Antibody Fv variants against a Streptomyces C40 family peptidase

The Fv covered a surface of a Streptomyces C40 family peptidase made mostly of loops, with a few helical residues. All structures and outcomes were computed rather than measured, and each effect came from comparing modelled interfaces.

Target: LGDDSSASGRAAAAFSAAQSKIGSPYVYGASGPSSYDCSGLTSWAYAQAGVSIPRTSEAQAGIGTRLTRSQLQVGDLVFFFNDLHHVGLYAGNGQILHAPRTGTVVRYESMDTIGGPFMFGVRV

Starting Fv: VH: QVKLVESGGGVVQPGRSLRLSCEASGFTFSNDMDHWVRQAPGKGLEWVAVIYDDLGSTYYADSVKGRFTISRDNSKNTVFMQMDSLRAEDTAVYYCHRFSVEDDEQFFYWGQGTLVTVSS VL: DIQMTQSPSTLSASVGDRVTITCRASQFDVGELAWYQQKPGKAPKLLIYKIDSLASGVPSRFSGSGSETHFTLTISSLQPDDVATYYCQESDHRGLTFGQGTKVEIK

Predicted structure:
């Protein structure tokens, strides 16, 4: 699995990998290949782009410079809730691609319907 | 078959330290989360700490943060909890609990517990 | 930061009765929801995981249901061996949260 050496190439590869998993069930603790939790999806996706990121959402939040909502680009990590317990991949147009919670599947969702505040993004 | 065995409990005075160990026998998993869960006499279950099988990410309950340290020695397949500045309210049975995901299946393992008594 | 509120605290029922224990989460995006049985002097025993999946070796009279913030454990026909304390448990990125427990008694 190769990646483009640029940040935009890595993000595009990660996002494309995550798209291939739409419909996969949410399972707490899972990081692929058939099921995912929120940070399991993001870590799996970036691994497909040749980049290792931490397993937990809070640890992922610490790996780079924090981005405002207007600075987000497709494939950026996007964090929610004051305790940073939820993460997804920015999908453009105020949407994320994520594994939301038990009983759901990997899907697109508006950042405004997550159920908690957007905190910041991180570029891998 | 996974077996978890805790040790290191005992009777100590407030302000002292103890180190708990949890030895796991018999296999290799990935994506393990190793917890300590405690139960004071006559009380419910209280989560204490977790260590992840990644870069060693750790999290603690507020009641123990700054006093307890969870760690893991993979060569011994053993999880530790260093308990410093012990207080009477830390008196409890301490359980080791491993949560693993293997092939998209979840596995839950518990030890039998070790008693820590903090008393003057 | 999730809190789990369990009810009732104590439940007394006859052999053969249907028993229901509820657990309410303070947040709807629960990652994992499990139920445990605990008898005195023993470690917790897993009954249900992923809300409604029965753990290996657990009698089929136990079942779980629920979604979002409201979850239930049901014992369809209470047996003497079911006298125990029951806990719901949520998991998130940091750790575990347990309900305060429900003690189930016969009579």
């Amino acid at each position: 699995l190769g990646d483009d050496s640029s940040a935009s190439g890595r993000a595009a590869a990660a996002f494309s990998a995550a798209q291939s998993k739409i419909g996969s069930p949410y399972v707490y603790g899972a990081s692929g290949p058939s099921s995912y939790d929120c940070s399991g999806l993001t870590s799996w996706a970036y691994a497909q782009a040749g980049v290792s990121i931490p397993r937990t959402s809070e640890a992922q939040a610490g790996i780079g410079t924090r981005l405002t909502r207007s600075q987000l680009q497709v494939g950026d990590l996007v964090f929610f809730f004051n305790d940073l317990h939820h993460v997804g991949l920015y999908a453009g147009n105020g949407q994320i691609l994520h594994a939301p919670r038990t009983g759901t599947v990997v899907r697109y969702e508006s950042m405004d319907t997550i159920g908690g505040p957007f905190m910041f993004g991180v570029r891998v | 078959q996974v077996k978890l065995v805790e040790s290191g409990g005992g009777v100590v005075q407030p302000g002292r330290s103890l180190r708990l160990s949890c030895e796991a026998s018999g296999f290799t998993f990935s994506n393990d989360m190793d917890h300590w869960v405690r139960q004071a006499p006559g009380k419910g279950l209280e989560w204490v700490a977790v260590i992840y099988d990644d870069l060693g990410s750790t999290y603690y309950a507020d009641s123990v943060k700054g006093r307890f340290t969870i760690s893991r020695d993979n060569s011994k397949n053993t999880v530790f909890m260093q308990m410093d500045s012990l207080r009477a309210e830390d008196t409890a049975v301490y359980y080791c609990h491993r949560f693993s995901v293997e092939d998209d299946e979840q596995f839950f393992y518990w030890g039998q517990g070790t008693l820590v008594t903090v008393s003057s | 930061d999730i809190q789990m509120t369990q009810s009732p605290s104590t439940l007394s029922a006859s052999v053969g009765d249907r028993v229901t224990i509820t657990c309410r989460a303070s947040q709807f995006d629960v990652g994992e929801l499990a139920w445990y049985q605990q008898k005195p002097g023993k470690a917790p025993k897993l009954l249900i995981y992923k809300i409604d999946s029965l753990a290996s070796g657990v009698p089929s009279r136990f079942s779980g249901s629920g979604s979002e913030t409201h979850f239930t454990l049901t014992i369809s026909s209470l047996q003497p061996d079911d006298v125990a304390t029951y806990y719901c448990q949520e998991s998130d990125h940091r750790g575990l949260t347990f309900g305060q427990g429900t003690k189930v008694e016969i009579k």

Numbering is sequential along each chain. Binder residues are marked VH or VL, and unmarked residues belong to the target. Each mutant was compared with its parent, the best design up to that point.

The first mutant combined VL G31A and VL R94P. The glycine had grazed Tyr26, Tyr28 and Thr102, and the arginine had formed a salt bridge with Glu58. Computed binding fell sharply, and the Fv could not be placed reliably. Proline removes the charge and restricts the backbone, either of which may have hurt, though the alanine could also have contributed.

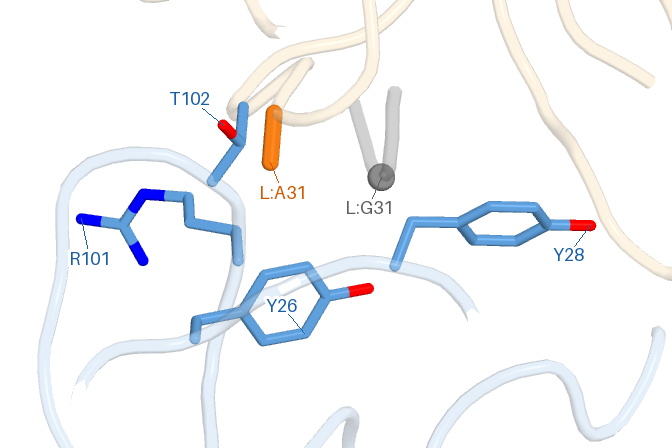
VL G31A is overlaid on the parent's pose near Tyr26, Tyr28 and Thr102, with the old residue gray, the new orange and the target blue. In every panel, a dashed line is a polar contact in that particular model; the text goes by what most predictions agree on, which may be fewer bonds.

VH Y52W and VL H93G came next. The tyrosine had rested against Thr56, while the histidine had contacted Glu58, Asp83 and His85 and hydrogen-bonded to the Asp83 backbone. Predicted binding was far weaker. No dependable complex emerged, leaving tryptophan's bulk and the missing histidine side chain as possible causes.

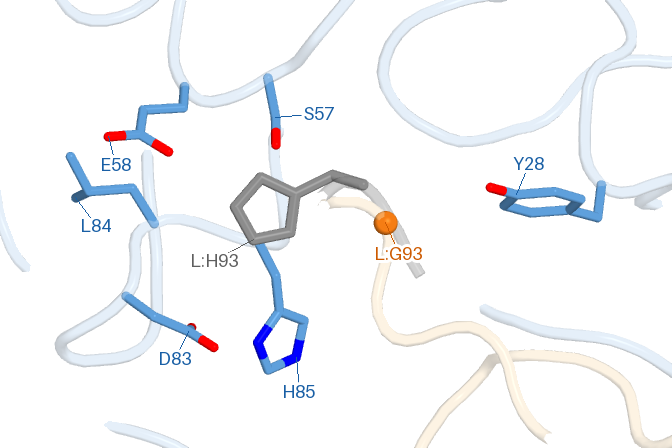
VL H93G is overlaid on the parent's pose near Glu58, Asp83 and His85.

VH M33F and VH Q106I replaced a methionine lying against Tyr28 and Gly29 and a glutamine that touched Val27 and hydrogen-bonded to the Tyr28 backbone. Computed binding went down steeply, with no trustworthy pose. A rigid ring may fit poorly where methionine can flex, and isoleucine's side chain cannot form hydrogen bonds.

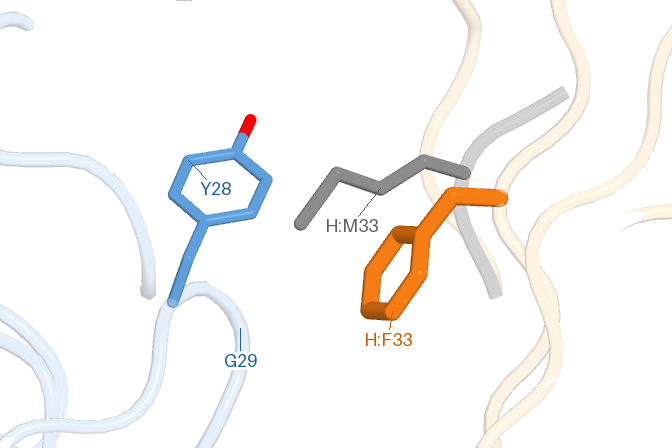
VH M33F is overlaid on the parent's pose near Tyr28 and Gly29.

Another mutant paired VH Y52R with VL E32M, where the old residues had met Thr56 and Tyr28, respectively. Much weaker predicted binding followed, and the placement was uncertain. Both replacements of VH Tyr52 so far suggested a preference for tyrosine, but neither was tested alone.

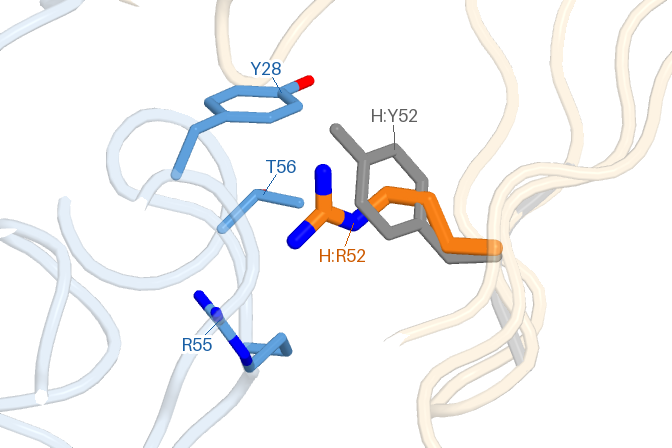
VH Y52R is overlaid on the parent's pose near Tyr28, Arg55 and Thr56.

VL I51N and VL H93E altered the isoleucine against Thr102 and the histidine beside Glu58, Asp83 and His85. Computed binding went up, and this mutant became the parent. VL Asn51 had no lasting contact, whereas VL Glu93 lay against Thr56 and Ser57 and hydrogen-bonded to the backbone of Ser57 and Glu58. A carboxylate suits the exposed amide groups at the start of a helix, which may explain the gain.

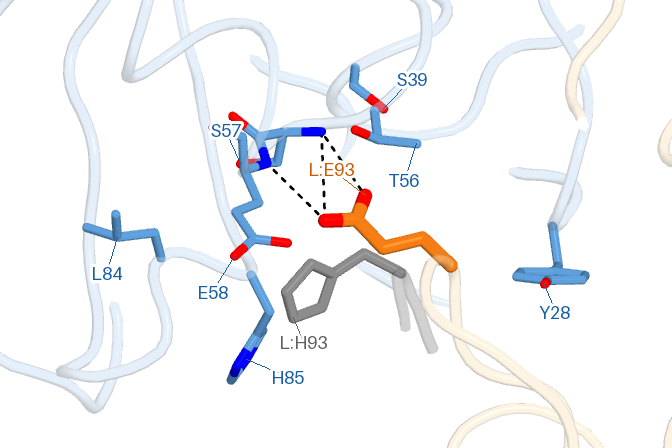
VL H93E is shown with Thr56, Ser57 and Glu58.

VH S57G and VH D103F followed. The serine had brushed Pro54 and Ala59, and the aspartate's backbone had hydrogen-bonded to Ser35. Predicted binding weakened greatly, and no reliable arrangement was found. Glycine may have loosened its loop, or phenylalanine may have suited the polar surroundings poorly.

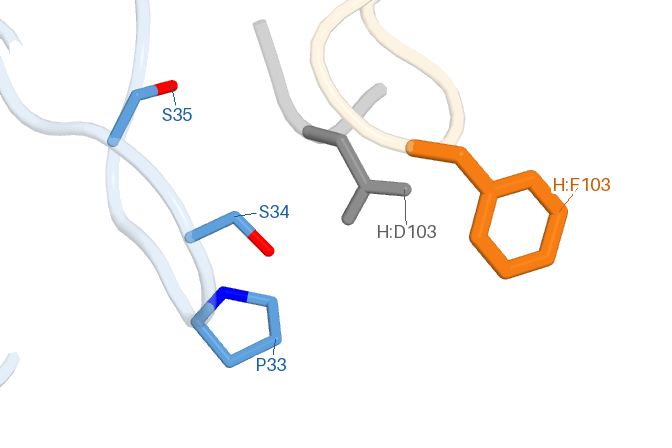
VH D103F is overlaid on the parent's pose near Pro33, Ser34 and Ser35.

VH N31D and VL S91R changed an asparagine lightly touching Ser31 and a serine set against Tyr28. Computed binding declined. VH Asp31 hydrogen-bonded to Ser31 and VL Arg91 still met Tyr28, but VL Arg94 lost its packing against Glu58. The much larger side chain at VL 91 may have disturbed their shared loop.

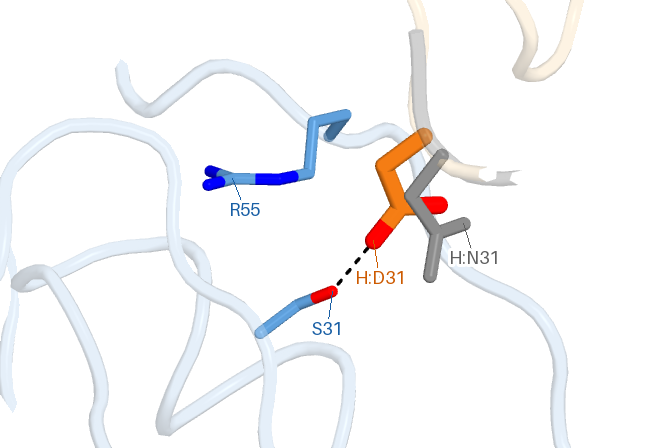
VH N31D is shown with Ser31 and Arg55.

The next changes were VL D92R and VL E93V. The aspartate's backbone had hydrogen-bonded to Tyr28, and the glutamate had held the backbone of Ser57 and Glu58. The result was far weaker predicted binding. The pose shifted, leaving VL Arg92 just reaching Asp83 and VL Val93 without a stable contact, while VL Arg94 lost packing against Glu58 and a salt bridge with Asp83. Removing two neighbouring carboxylates probably unseated this loop.

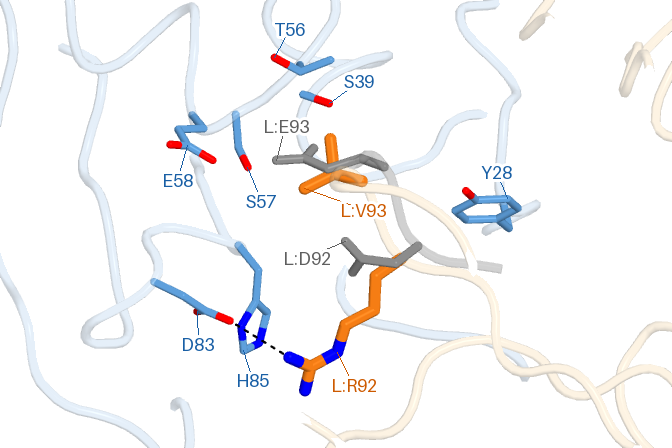
VL E93V and VL D92R are shown with Tyr28, Ser57, Glu58 and Asp83.

VH G56I was combined with the reversion VL N51I, at two positions lacking consistent target contact. Predicted binding was stronger, and both changes were kept. VH Ile56 settled against Pro54 in place of VH Leu55, while VL Ile51 stayed disengaged and VL Arg94 lost packing against Glu58. Nonpolar contact with the proline ring was a plausible, though unisolated, cause.

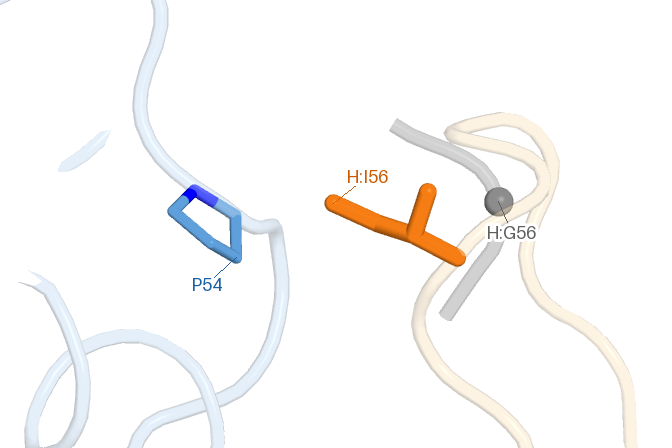
VH G56I is shown with Pro54.

VH Y59R and VH D103T replaced a tyrosine that packed against and hydrogen-bonded to Thr56, and the aspartate whose backbone bonded to Ser35. Computed binding went down. VH Arg59 formed a salt bridge with Glu58, VH Thr103 had no steady partner, and several VH contacts with Pro54 and Arg55 disappeared. The new charge pair apparently did not repay those losses.

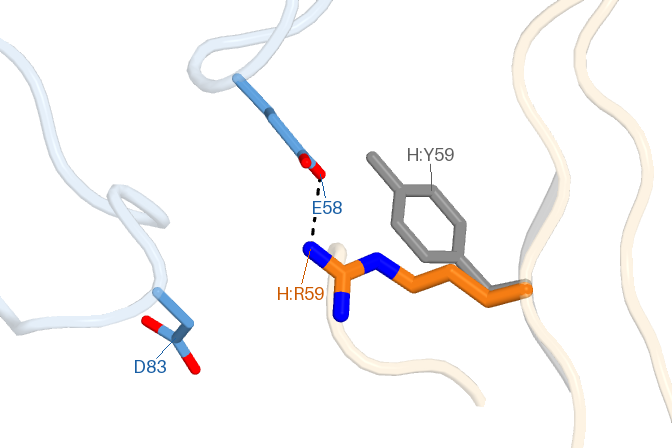
VH Y59R is shown near Glu58 and Asp83, with the parent overlaid on the mutant's pose.

VH N31H and VH Y52K were then made. In this parent the asparagine had hydrogen-bonded to Ser31 and the Gly29 backbone, and the tyrosine had lain against Arg55 and Thr56. Predicted binding was weaker. VH His31 lost regular contact, VH Lys52 only skimmed Tyr28 and Thr56, and neighbouring hydrogen bonds to Arg55 and Thr56 vanished. Since mutants with tryptophan and arginine also fared worse, tyrosine's particular shape may have mattered.

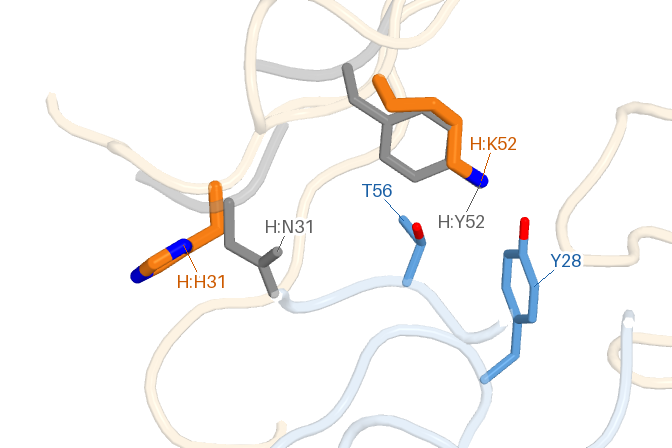
VH Y52K and VH N31H are shown with Tyr28 and Thr56, with the parent overlaid on the mutant's pose.

VH D103N and VL V30N changed the aspartate linked by its backbone to Ser35 and a valine with no regular contact. Computed binding rose, giving a new parent. VH Asn103 held no steady contact, and VL Asn30 only grazed Thr102. Elsewhere, VH Asn31 gained a hydrogen bond to the Ser31 backbone, VH Val101 met Val27 and VH Asp104 met Ser34, although VH Ile56 left Pro54. The new residues' own contacts did not explain the gain, which may have been indirect.

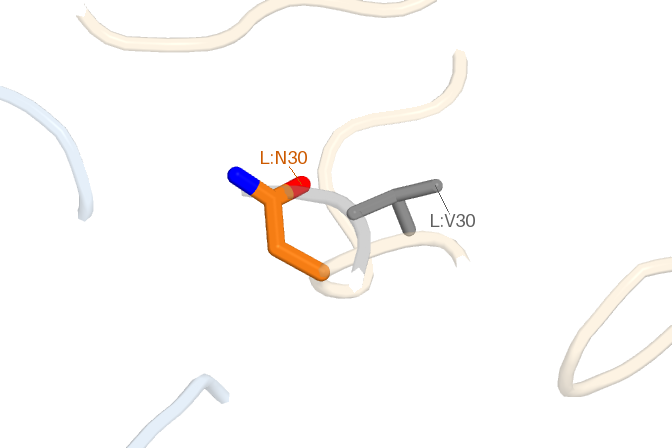
VL V30N is shown with no target residue close enough to draw.

VH D54Y and VL N30D replaced an aspartate that packed against Arg55 and hydrogen-bonded to its backbone, and the asparagine near Thr102. A large drop in computed binding resulted, without a credible pose. Tyrosine may have been too bulky for a site suited to a short acidic side chain.

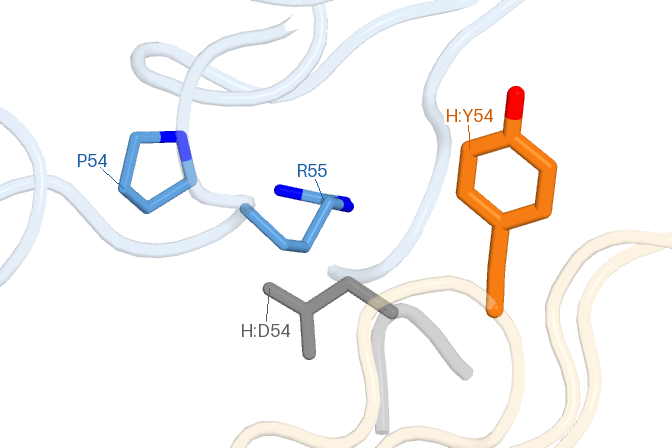
VH D54Y is overlaid on the parent's pose near Pro54 and Arg55.

VH Y59T and VH D104Y changed the tyrosine hydrogen-bonded to Thr56 and the aspartate hydrogen-bonded to Ser34 and Ser35. Predicted binding became much weaker. VH Thr59 made no lasting contact, and VH Tyr104 lay against Pro25, Ser34 and Ser35 without those bonds. VL Glu93 lost its bond to the Glu58 backbone, gained one to Ser39 and approached the like-charged Asp37. Lost hydrogen bonds and repulsion probably outweighed the new contacts.

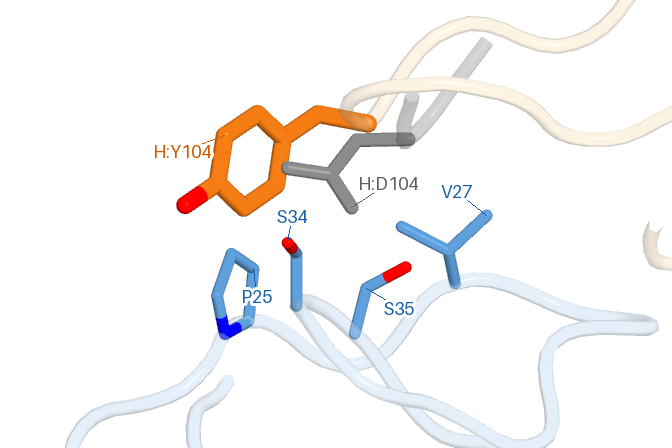
VH D104Y is shown with Pro25, Ser34 and Ser35.

The best design carried VH G56I, VH D103N, VL V30N and VL H93E. Its interface was confidently modelled, and its predicted binding was far stronger than that of the starting Fv.

Final Fv: VH: QVKLVESGGGVVQPGRSLRLSCEASGFTFSNDMDHWVRQAPGKGLEWVAVIYDDLISTYYADSVKGRFTISRDNSKNTVFMQMDSLRAEDTAVYYCHRFSVENDEQFFYWGQGTLVTVSS VL: DIQMTQSPSTLSASVGDRVTITCRASQFDNGELAWYQQKPGKAPKLLIYKIDSLASGVPSRFSGSGSETHFTLTISSLQPDDVATYYCQESDERGLTFGQGTKVEIK

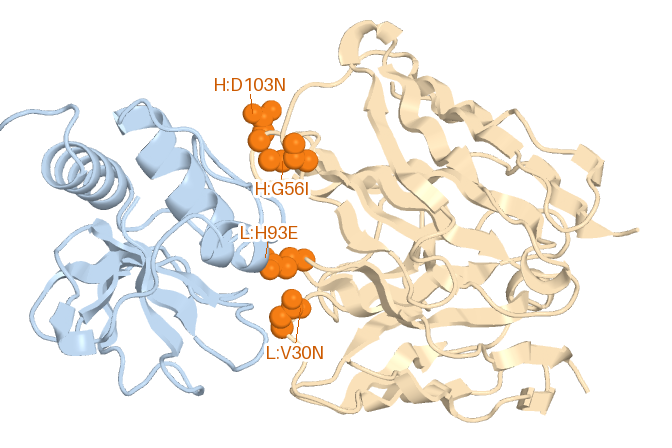
The final complex shows the target in pale blue, the binder in pale orange and side chains differing from the start as orange spheres.

The predictions favored a binder that surrounded Tyr28 with VH Met33, VH Phe99, VL Glu32 and a small VL Ser91, with hydrogen bonds from VH Gln106 and the VL Asp92 backbone. The stretch from Arg55 to Glu58 was best met by tyrosines at VH 52 and 59, aspartate at VH 54, glutamate at VL 93 and arginine at VL 94. Short polar side chains, VH Asn31 and VH Asp104, suited the loop bearing Ser31, Ser34 and Ser35. Because changes came in pairs, these preferences remained inferences. The predictions disfavored new aromatic bulk at VH 33, 54, 103 or 104, positive charge at VH 52 or 59 and VL 91 or 92, and replacements at VL 93 or 94 that gave up polar contacts.